# Recognition of a Clostridioides difficile M48 metallopeptidase by a minibinder

The target is an M48 family metallopeptidase from Clostridioides difficile.

Target sequence: KCLYVGEEYHLVIKELLRDSVKKSNCRITINEYQIVVQTNDTSTDFIKKSLKSWYKMESERIVLERIDFLKLNCEIMKQLVPASVKVKEQNKRWGSCTAQKNIYINSKISMARLDVIDYVIIHEFSHLVHMNHSKKFYDLVKSIMPDYKDKENWLKINGYKIII

Starting minibinder: DRELERLIDELERAPESERRRLEREIRRRLRRIQRRLQREHPGGFQRIAFEDLGEGRYRVTIAQWADGEFDFTFYEFERAPQ

Backbone model:
């Protein structure tokens, strides 16, 4: 089972004929029930690299889409301008914001529900104004997403499932 | 993309003297692919990468989201021993 945007999918590997001993390739698609990996290399190592890359690209796409959505629907979010937003692999956190206003979002965030992804974005964007997790920081988060604690709770309960 | 795959196969087998030329050819082909995708789906999400992983290993990624479809193609290959 593989998690994608808060839902569980069956991972299906479809083996293709291998036409090169040194070239491994795959195509990854998703339907209502399955994440399908079509590949000439069914080794565990290649499948994991392929999925890791696929999730990272999906995370980049979705994060950009949700930032645009949040800016369209929230004046506060329009006013919060980071120096950069990037997706990267992180072991211990879902996101971070540096003092230089560079925001990093976990490359596996595409496994979470959309509203949880929104929460992580809002959390990191709020650090542009309040670097510490003070009352003012959470007041800002709450002003943008009043039910943010439900999203925090989802991550606490489901975080162990966000693995490749 | 048959031309991209042909260039990959060629880089895989080529002598060291041809390596940089073929890398440039692959990058040029990927730019053409990128421009085509942008024309067909203006404002759509795309990521195209050609990475030198060291030790003769390479990775090519082509990802595009358009019209509710996410197309993801991933290659990893190694140059033949020289």
């Amino acid at each position: 089972k593989c998690l994608y945007v808060g839902e569980e999918y069956h991972l299906v590997i479809k083996e293709l004929l291998r036409d090169s001993v040194k070239k491994s390739n795959c195509r990854i698609t998703i339907n209502e029930y399955q994440i399908v990996v079509q590949t000439n290399d069914t080794s565990t190592d290649f499948i994991k690299k392929s999925l890791k890359s696929w999730y990272k690209m999906e995370s980049e796409r979705i994060v950009l889409e949700r930032i645009d959505f949040l800016k369209l629907n929230c004046e506060i979010m329009k006013q919060l301008v980071p120096a950069s937003v990037k997706v990267k692999e992180q072991n211990k956190r879902w996101g971070s914001c540096t003092a230089q206003k560079n925001i990093y979002i976990n490359s596996k965030i595409s496994m979470a529900r959309l509203d949880v992804i929104d929460y992580v974005i809002i959390h990191e964007f709020s650090h542009l104004v309040h670097m510490n997790h003070s009352k003012k920081f959470y007041d800002l988060v709450k002003s943008i997403m009043p039910d943010y604690k439900d999203k925090e709770n989802w991550l606490k309960i489901n975080g162990y499932k966000i693995i490749i | 993309d048959r031309e991209l795959e042909r260039l990959i196969d060629e880089l895989e087998r080529a002598p060291e003297s041809e390596r940089r030329r073929l890398e440039r050819e692959i990058r040029r082909r990927l730019r053409r692919i990128q421009r085509r995708l942008q024309r067909e789906h203006p404002g759509g999400f795309q990521r195209i990468a050609f990475e030198d992983l060291g030790e003769g290993r390479y990775r090519v990624t082509i990802a595009q989201w358009a019209d509710g479809e996410f197309d993801f193609t991933f290659y990893e290959f190694e140059r033949a021993p020289q």

All structures and changes in binding described here are computed, not measured.

## The pairing strand and its flanks

The first step takes the starting design as the template and mutates Phe45 to Lys and Phe77 to Trp. These binder residues rest against target Arg61 and Lys23, respectively. Given these mutations, the variant is expected to roughly equal the template in binding, and it is not kept. Lys45 only grazes the target helix, while Trp77 settles against target Lys22, suggesting some latitude at both positions.

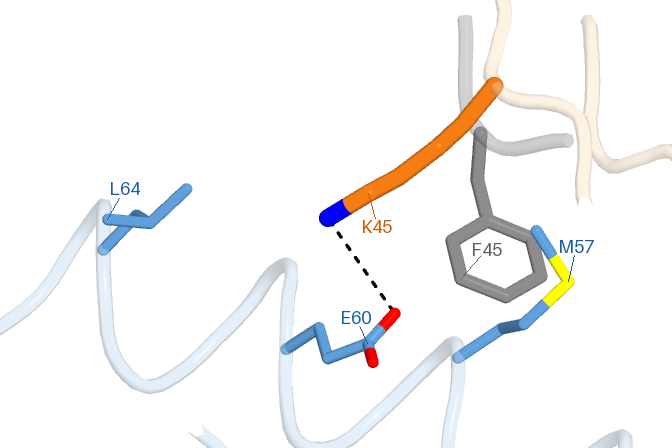
Phe45 to Lys near target Met57, Glu60 and Leu64, with the old side chain gray, the new one orange and target residues blue. Dashes in these pictures mark polar contacts in a single prediction; the text follows the consensus of the predictions, so the two can differ.

Next come Thr73 to Trp, Tyr75 to Leu, Glu76 to Arg and Pro81 to Tyr. Thr73 brushes the target, Tyr75 lies on its Lys23 and Asn25, and Pro81 has no steady contact. Glu76 bonds to the backbone of target Ser24 and forms a salt bridge with Lys49. Due to these mutations, the predicted interaction is severely undermined, and the template stays. No reliable pose emerges, though a positive charge facing target Lys49 is a plausible liability.

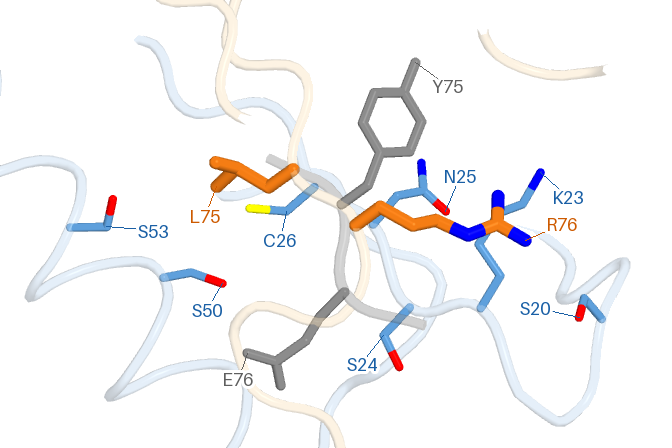
Glu76 to Arg and Tyr75 to Leu near target Lys23, Ser24 and Asn25.

The third step combines Phe45 to Tyr, Arg47 to Gln, Glu76 to Leu and Arg79 to Glu. Phe45 and Glu76 have their original contacts, Arg47 lies on target Met57 and pairs with Glu60, and Arg79 is free. Predicted binding is greatly impaired, so the variant is dropped. Its pose is also uncertain; removing two salt bridges at once may be responsible.

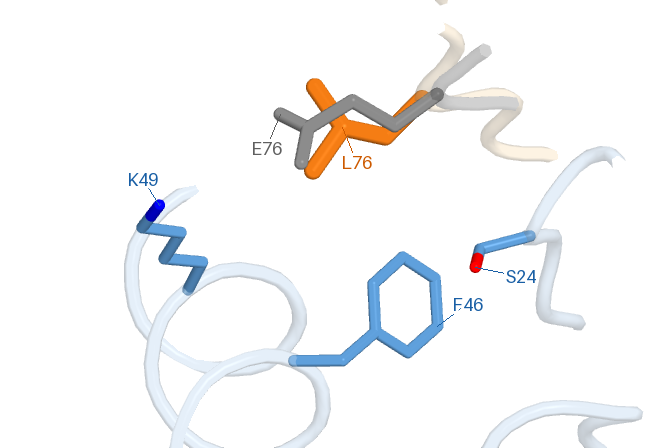
Glu76 to Leu near target Ser24, Phe46 and Lys49.

Phe72 to Val is then paired with Phe77 to Leu. Phe72 bonds to the backbone of target Ile28 and nestles among Ile28, Ser53, Trp54 and Met57, while Phe77 touches Lys23. Given this pair, the variant is expected to fall short of the template, which is retained. Val72 loses the packing and bonds to target Cys26 instead, and Leu77 loses steady contact. A small side chain may fail to hold the strand in register.

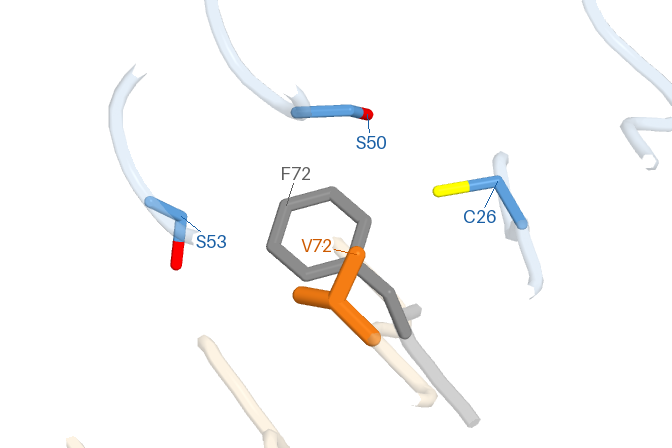
Phe72 to Val near target Cys26, Ser50 and Ser53.

## Along the target's strand

The fifth step introduces Glu12 to Met and Phe74 to Met. Glu12, in the binder's first helix, touches target Lys22; Phe74 bonds to the backbone of target Cys26 and lies on Phe46 and Ser50. Due to these mutations, the modelled interaction is reinforced, and the variant becomes the template. Met12 reaches target Lys23 as well, and Met74 keeps the old contacts while also packing against Cys26. Flexible, nonpolar methionine may fit either site more closely.

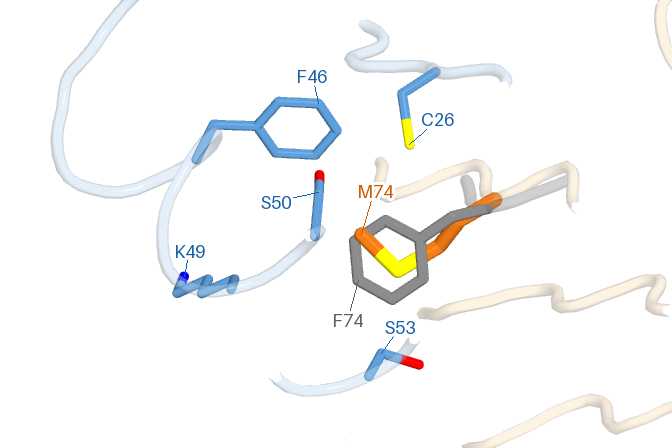
Phe74 to Met near target Cys26, Phe46 and Ser50.

Arg2 to Ala and Asp71 to Glu follow. Arg2 has no steady partner, whereas Asp71 forms a salt bridge with target Arg27. Predicted binding is improved, and both mutations are carried forward. Ala2 remains free and Glu71 only skims Arg27, so the mutated residues' contacts do not explain the gain. A subtle resettling may, since binder Phe45 now also meets target Glu60 and Leu64, and binder Phe70 meets Arg61.

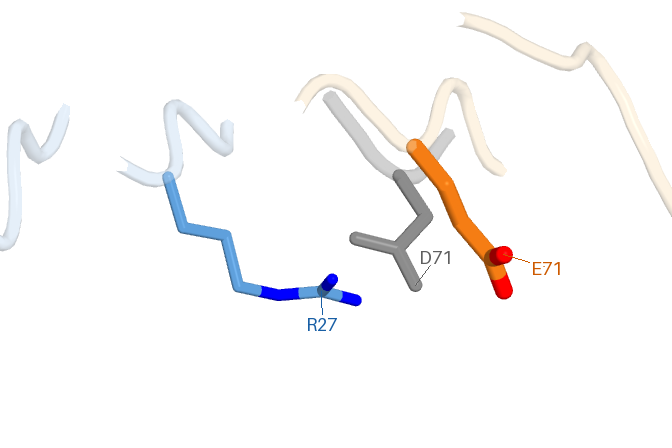
Asp71 to Glu beside target Arg27.

The seventh step is Phe45 to Trp with Glu76 to Asn. Phe45 covers target Glu60, Arg61 and Leu64; Glu76 touches target Phe46 alongside its bonds to Ser24 and Lys49. Given these mutations, the variant is expected to fall far short of the template and is discarded. Neutral Asn76 keeps the backbone bond but loses the salt bridge. Trp45 moves onto target Met57 and Arg61, and binder Phe70 leaves Met57. Lost charge pairing and crowding could both contribute.

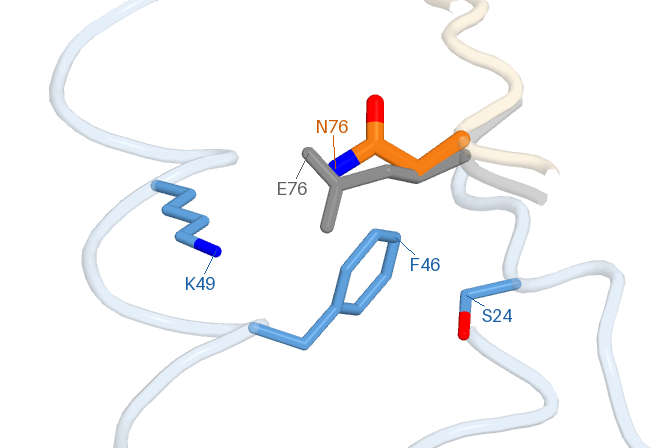
Glu76 to Asn near target Ser24, Phe46 and Lys49.

Arg47 to Met, Met74 to Asn, Glu76 to Lys and Glu78 to Asp come together next. The three charged residues pair with target Glu60, Lys49 and Lys22, respectively, and Met74 lies on target Phe46 and Ser50. Due to these mutations, the predicted interaction is undermined, leaving the template in place. All three salt bridges vanish and the binder slides: Asn74 bonds to the backbone of target Ser24, and Lys76 to that of Lys22. The original side chains probably help set the strand's alignment.

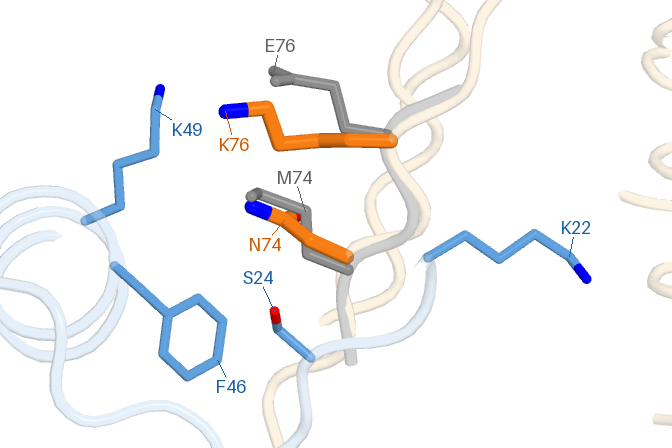
Met74 to Asn and Glu76 to Lys near target Lys22, Ser24, Phe46 and Lys49.

The ninth step mutates Phe72 to Met and Thr73 to Pro. Phe72 occupies the pocket by target Ile28 and Trp54, while Thr73 grazes target Cys26 and Arg27. Modelled binding is greatly impaired, and neither mutation is kept. The pose shifts, carrying Met72 to target Cys26, Phe46, Lys49 and Ser50, and Pro73 to Asn25. Proline lacks a backbone NH and suits strands poorly, which may compound the loss of the ring.

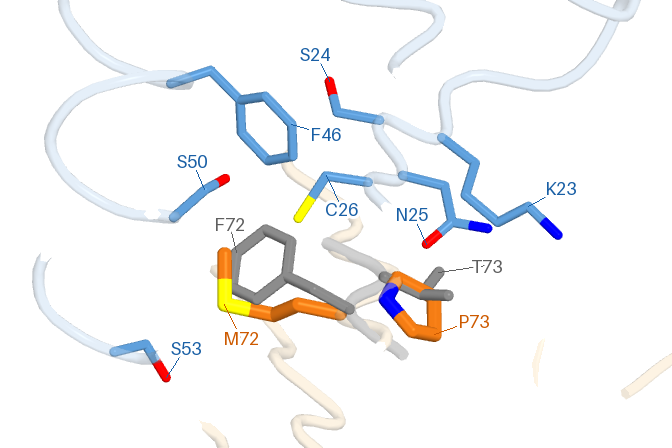
Phe72 to Met and Thr73 to Pro near target Asn25, Cys26, Phe46 and Ser50.

## The target's helix and the binder's periphery

Phe45 to Arg is now tried with Gly56 to Asp. Phe45 lies across target Glu60, Arg61 and Leu64, and Gly56 sits in a loop with no steady contact. Given these mutations, the variant is expected to fall short of the template, which stands. Arg45 pairs with target Glu65 and Asp56 stays free, but binder Phe70 loses target Met57 and Arg61. The new polar contacts may not repay the lost packing.

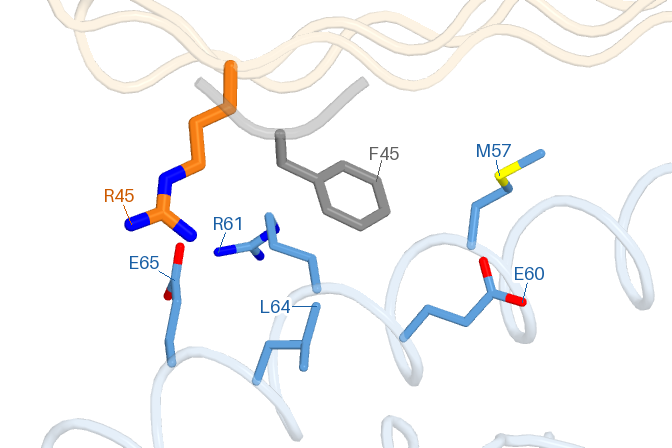
Phe45 to Arg near target Glu60, Arg61, Leu64 and Glu65.

Gln34 to Ala and Glu40 to Ala alter the binder's second helix, where neither residue steadily touches the target. The predicted interaction is essentially undisturbed by them, and the template is unchanged. The alanines make no contact either, as suits positions outside the interface.

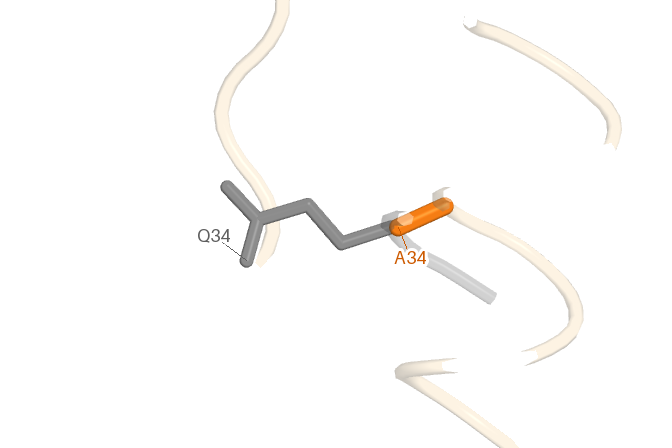
Gln34 to Ala, with no target residue close enough to draw.

The twelfth step brings Ile8 to Trp and Phe45 to Asp. Ile8 brushes target Lys23, and Phe45 still covers the target helix. Predicted binding is severely impaired, so both are set aside. Trp8 gains nothing, Asp45 hardly reaches target Arg61, and binder Phe70 again loses Met57 and Arg61. A short acid probably covers this patch poorly and may be repelled by target Glu60.

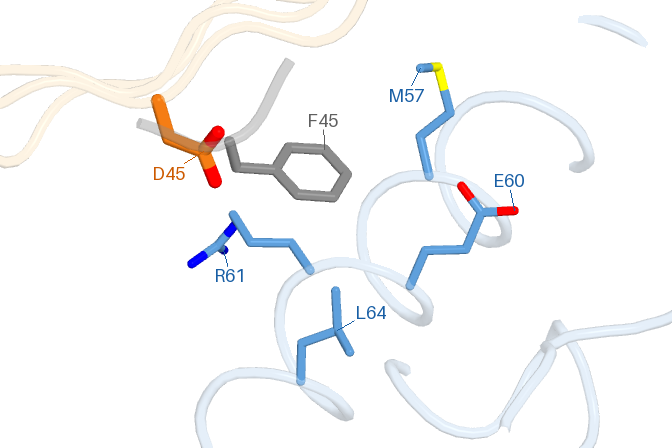
Phe45 to Asp near target Met57, Glu60, Arg61 and Leu64.

Phe45 to Arg returns, with Thr61 to Ile, Glu69 to Ile and Phe70 to Asn. Phe45 holds its helix patch, Thr61 touches target Met57, Glu69 is free, and Phe70 spans target Trp54, Met57, Glu58 and Arg61. Given these mutations, the variant is expected to surpass the template, and it takes over that role. Arg45 makes only glancing contact and Ile69 no steady one, but Asn70 hydrogen-bonds to target Glu58. Ile61 and binder Trp65 cover target Met57, Trp65 also bonds to Glu58, and binder Glu71 pairs with target Arg27. Arg45 and those last two bonds also appeared in the tenth step, so the gain more plausibly lies in the new packing on Met57 or in Asn70.

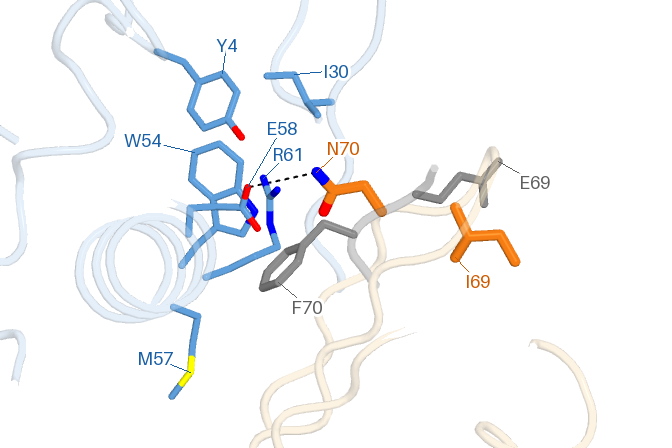
Phe70 to Asn and Glu69 to Ile near target Ile30, Trp54, Met57, Glu58 and Arg61.

## The groove between strand and helix

Arg47 to Lys accompanies Phe72 to Ile. Arg47 engages target Met57 and Glu60, and Phe72 fills its pocket. Due to these mutations, the modelled interaction is badly undermined, and the template remains. Lys47 retains both contacts, whereas Ile72 keeps its backbone bond but no longer reaches target Met57. An underfilled pocket is the likelier cause.

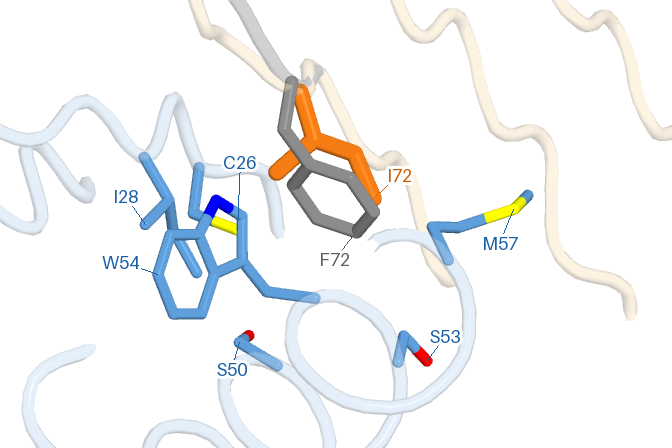
Phe72 to Ile near target Ile28, Ser53, Trp54 and Met57.

Thr73 to His is combined with Met74 to Asn. Thr73 skims the target strand, while Met74 rests on target Cys26, Phe46 and Ser50. Predicted binding is greatly impaired, and the pair is dropped. His73 touches target Arg27, and Asn74 hydrogen-bonds to Ser50 but gives up its packing. One polar bond seems a poor exchange for nonpolar contact here.

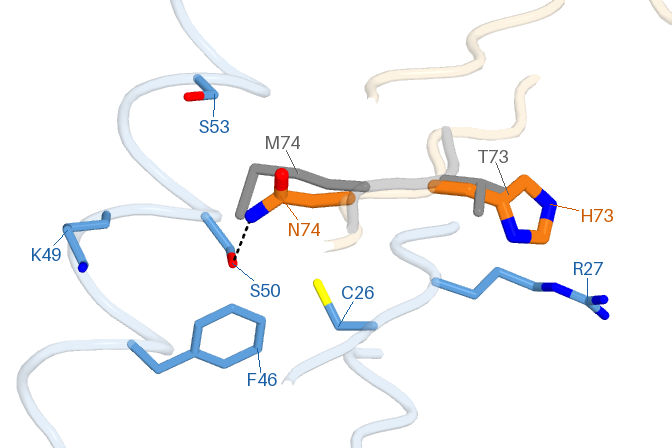
Met74 to Asn and Thr73 to His near target Cys26, Arg27, Phe46 and Ser50.

Phe72 to Leu and Met74 to His alter the residues facing target Trp54 and Phe46, respectively. Given these mutations, the variant is expected to fall far short of the template and is not kept. Leu72 retains all its partners, and His74 touches target Phe46 and Lys49 and hydrogen-bonds to Ser50, losing only its packing on Cys26. These contacts hardly explain so large a loss; a looser fit at 72 or a buried polar ring at 74 might.

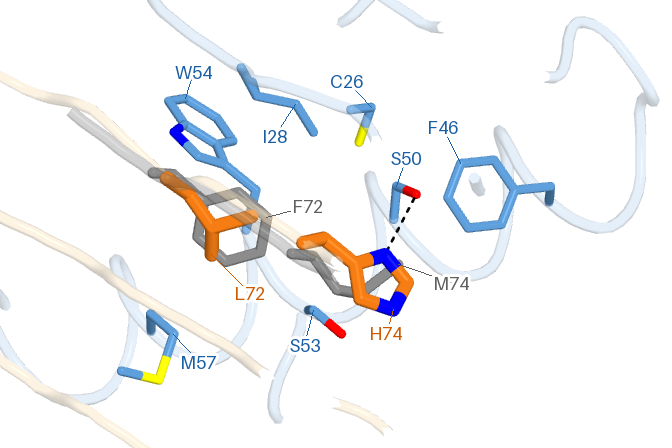
Phe72 to Leu and Met74 to His near target Cys26, Ile28, Phe46, Ser50 and Trp54.

## What the target wants

The best design comes from the thirteenth step and includes the mutations of the fifth and sixth. It has a confidently modelled interface and is predicted to bind far better than the starting design.

Final minibinder: DAELERLIDELMRAPESERRRLEREIRRRLRRIQRRLQREHPGGRQRIAFEDLGEGRYRVIIAQWADGINEFTMYEFERAPQ

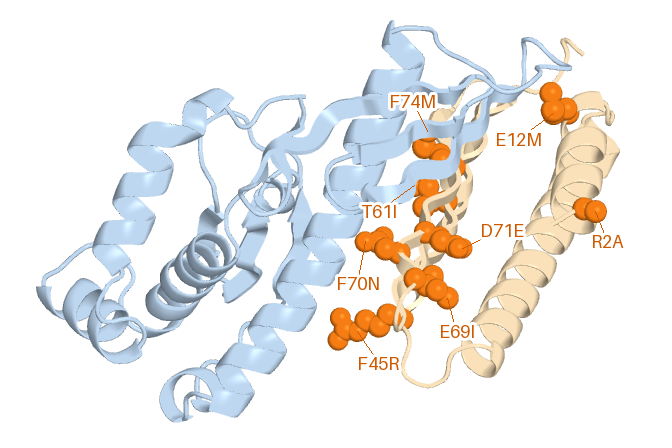
The final complex, with the target pale blue, the binder pale orange and side chains that differ from the start as orange spheres.

The predictions favor a binder strand whose positions 72, 74, 76 and 78 pair with the backbone of target Ile28, Cys26, Ser24 and Lys22. Position 72 appears to need phenylalanine, and 74 a nonpolar side chain such as methionine. Binder acids at 9, 71, 76 and 78 complement target Lys23, Arg27, Lys49 and Lys22, while Met12 rests on target Lys22 and Lys23. Along the target helix, the favored design covers Met57 with Ile61 and Trp65, offers Arg47 to Glu60, and hydrogen-bonds to Glu58 through Trp65 and Asn70.

Since mutations always came in groups, each preference is an inference. The predictions argue against aliphatic residues at binder position 72, proline at 73, polar residues at 74, loss of the acid at 76, and aspartate or tryptophan at 45.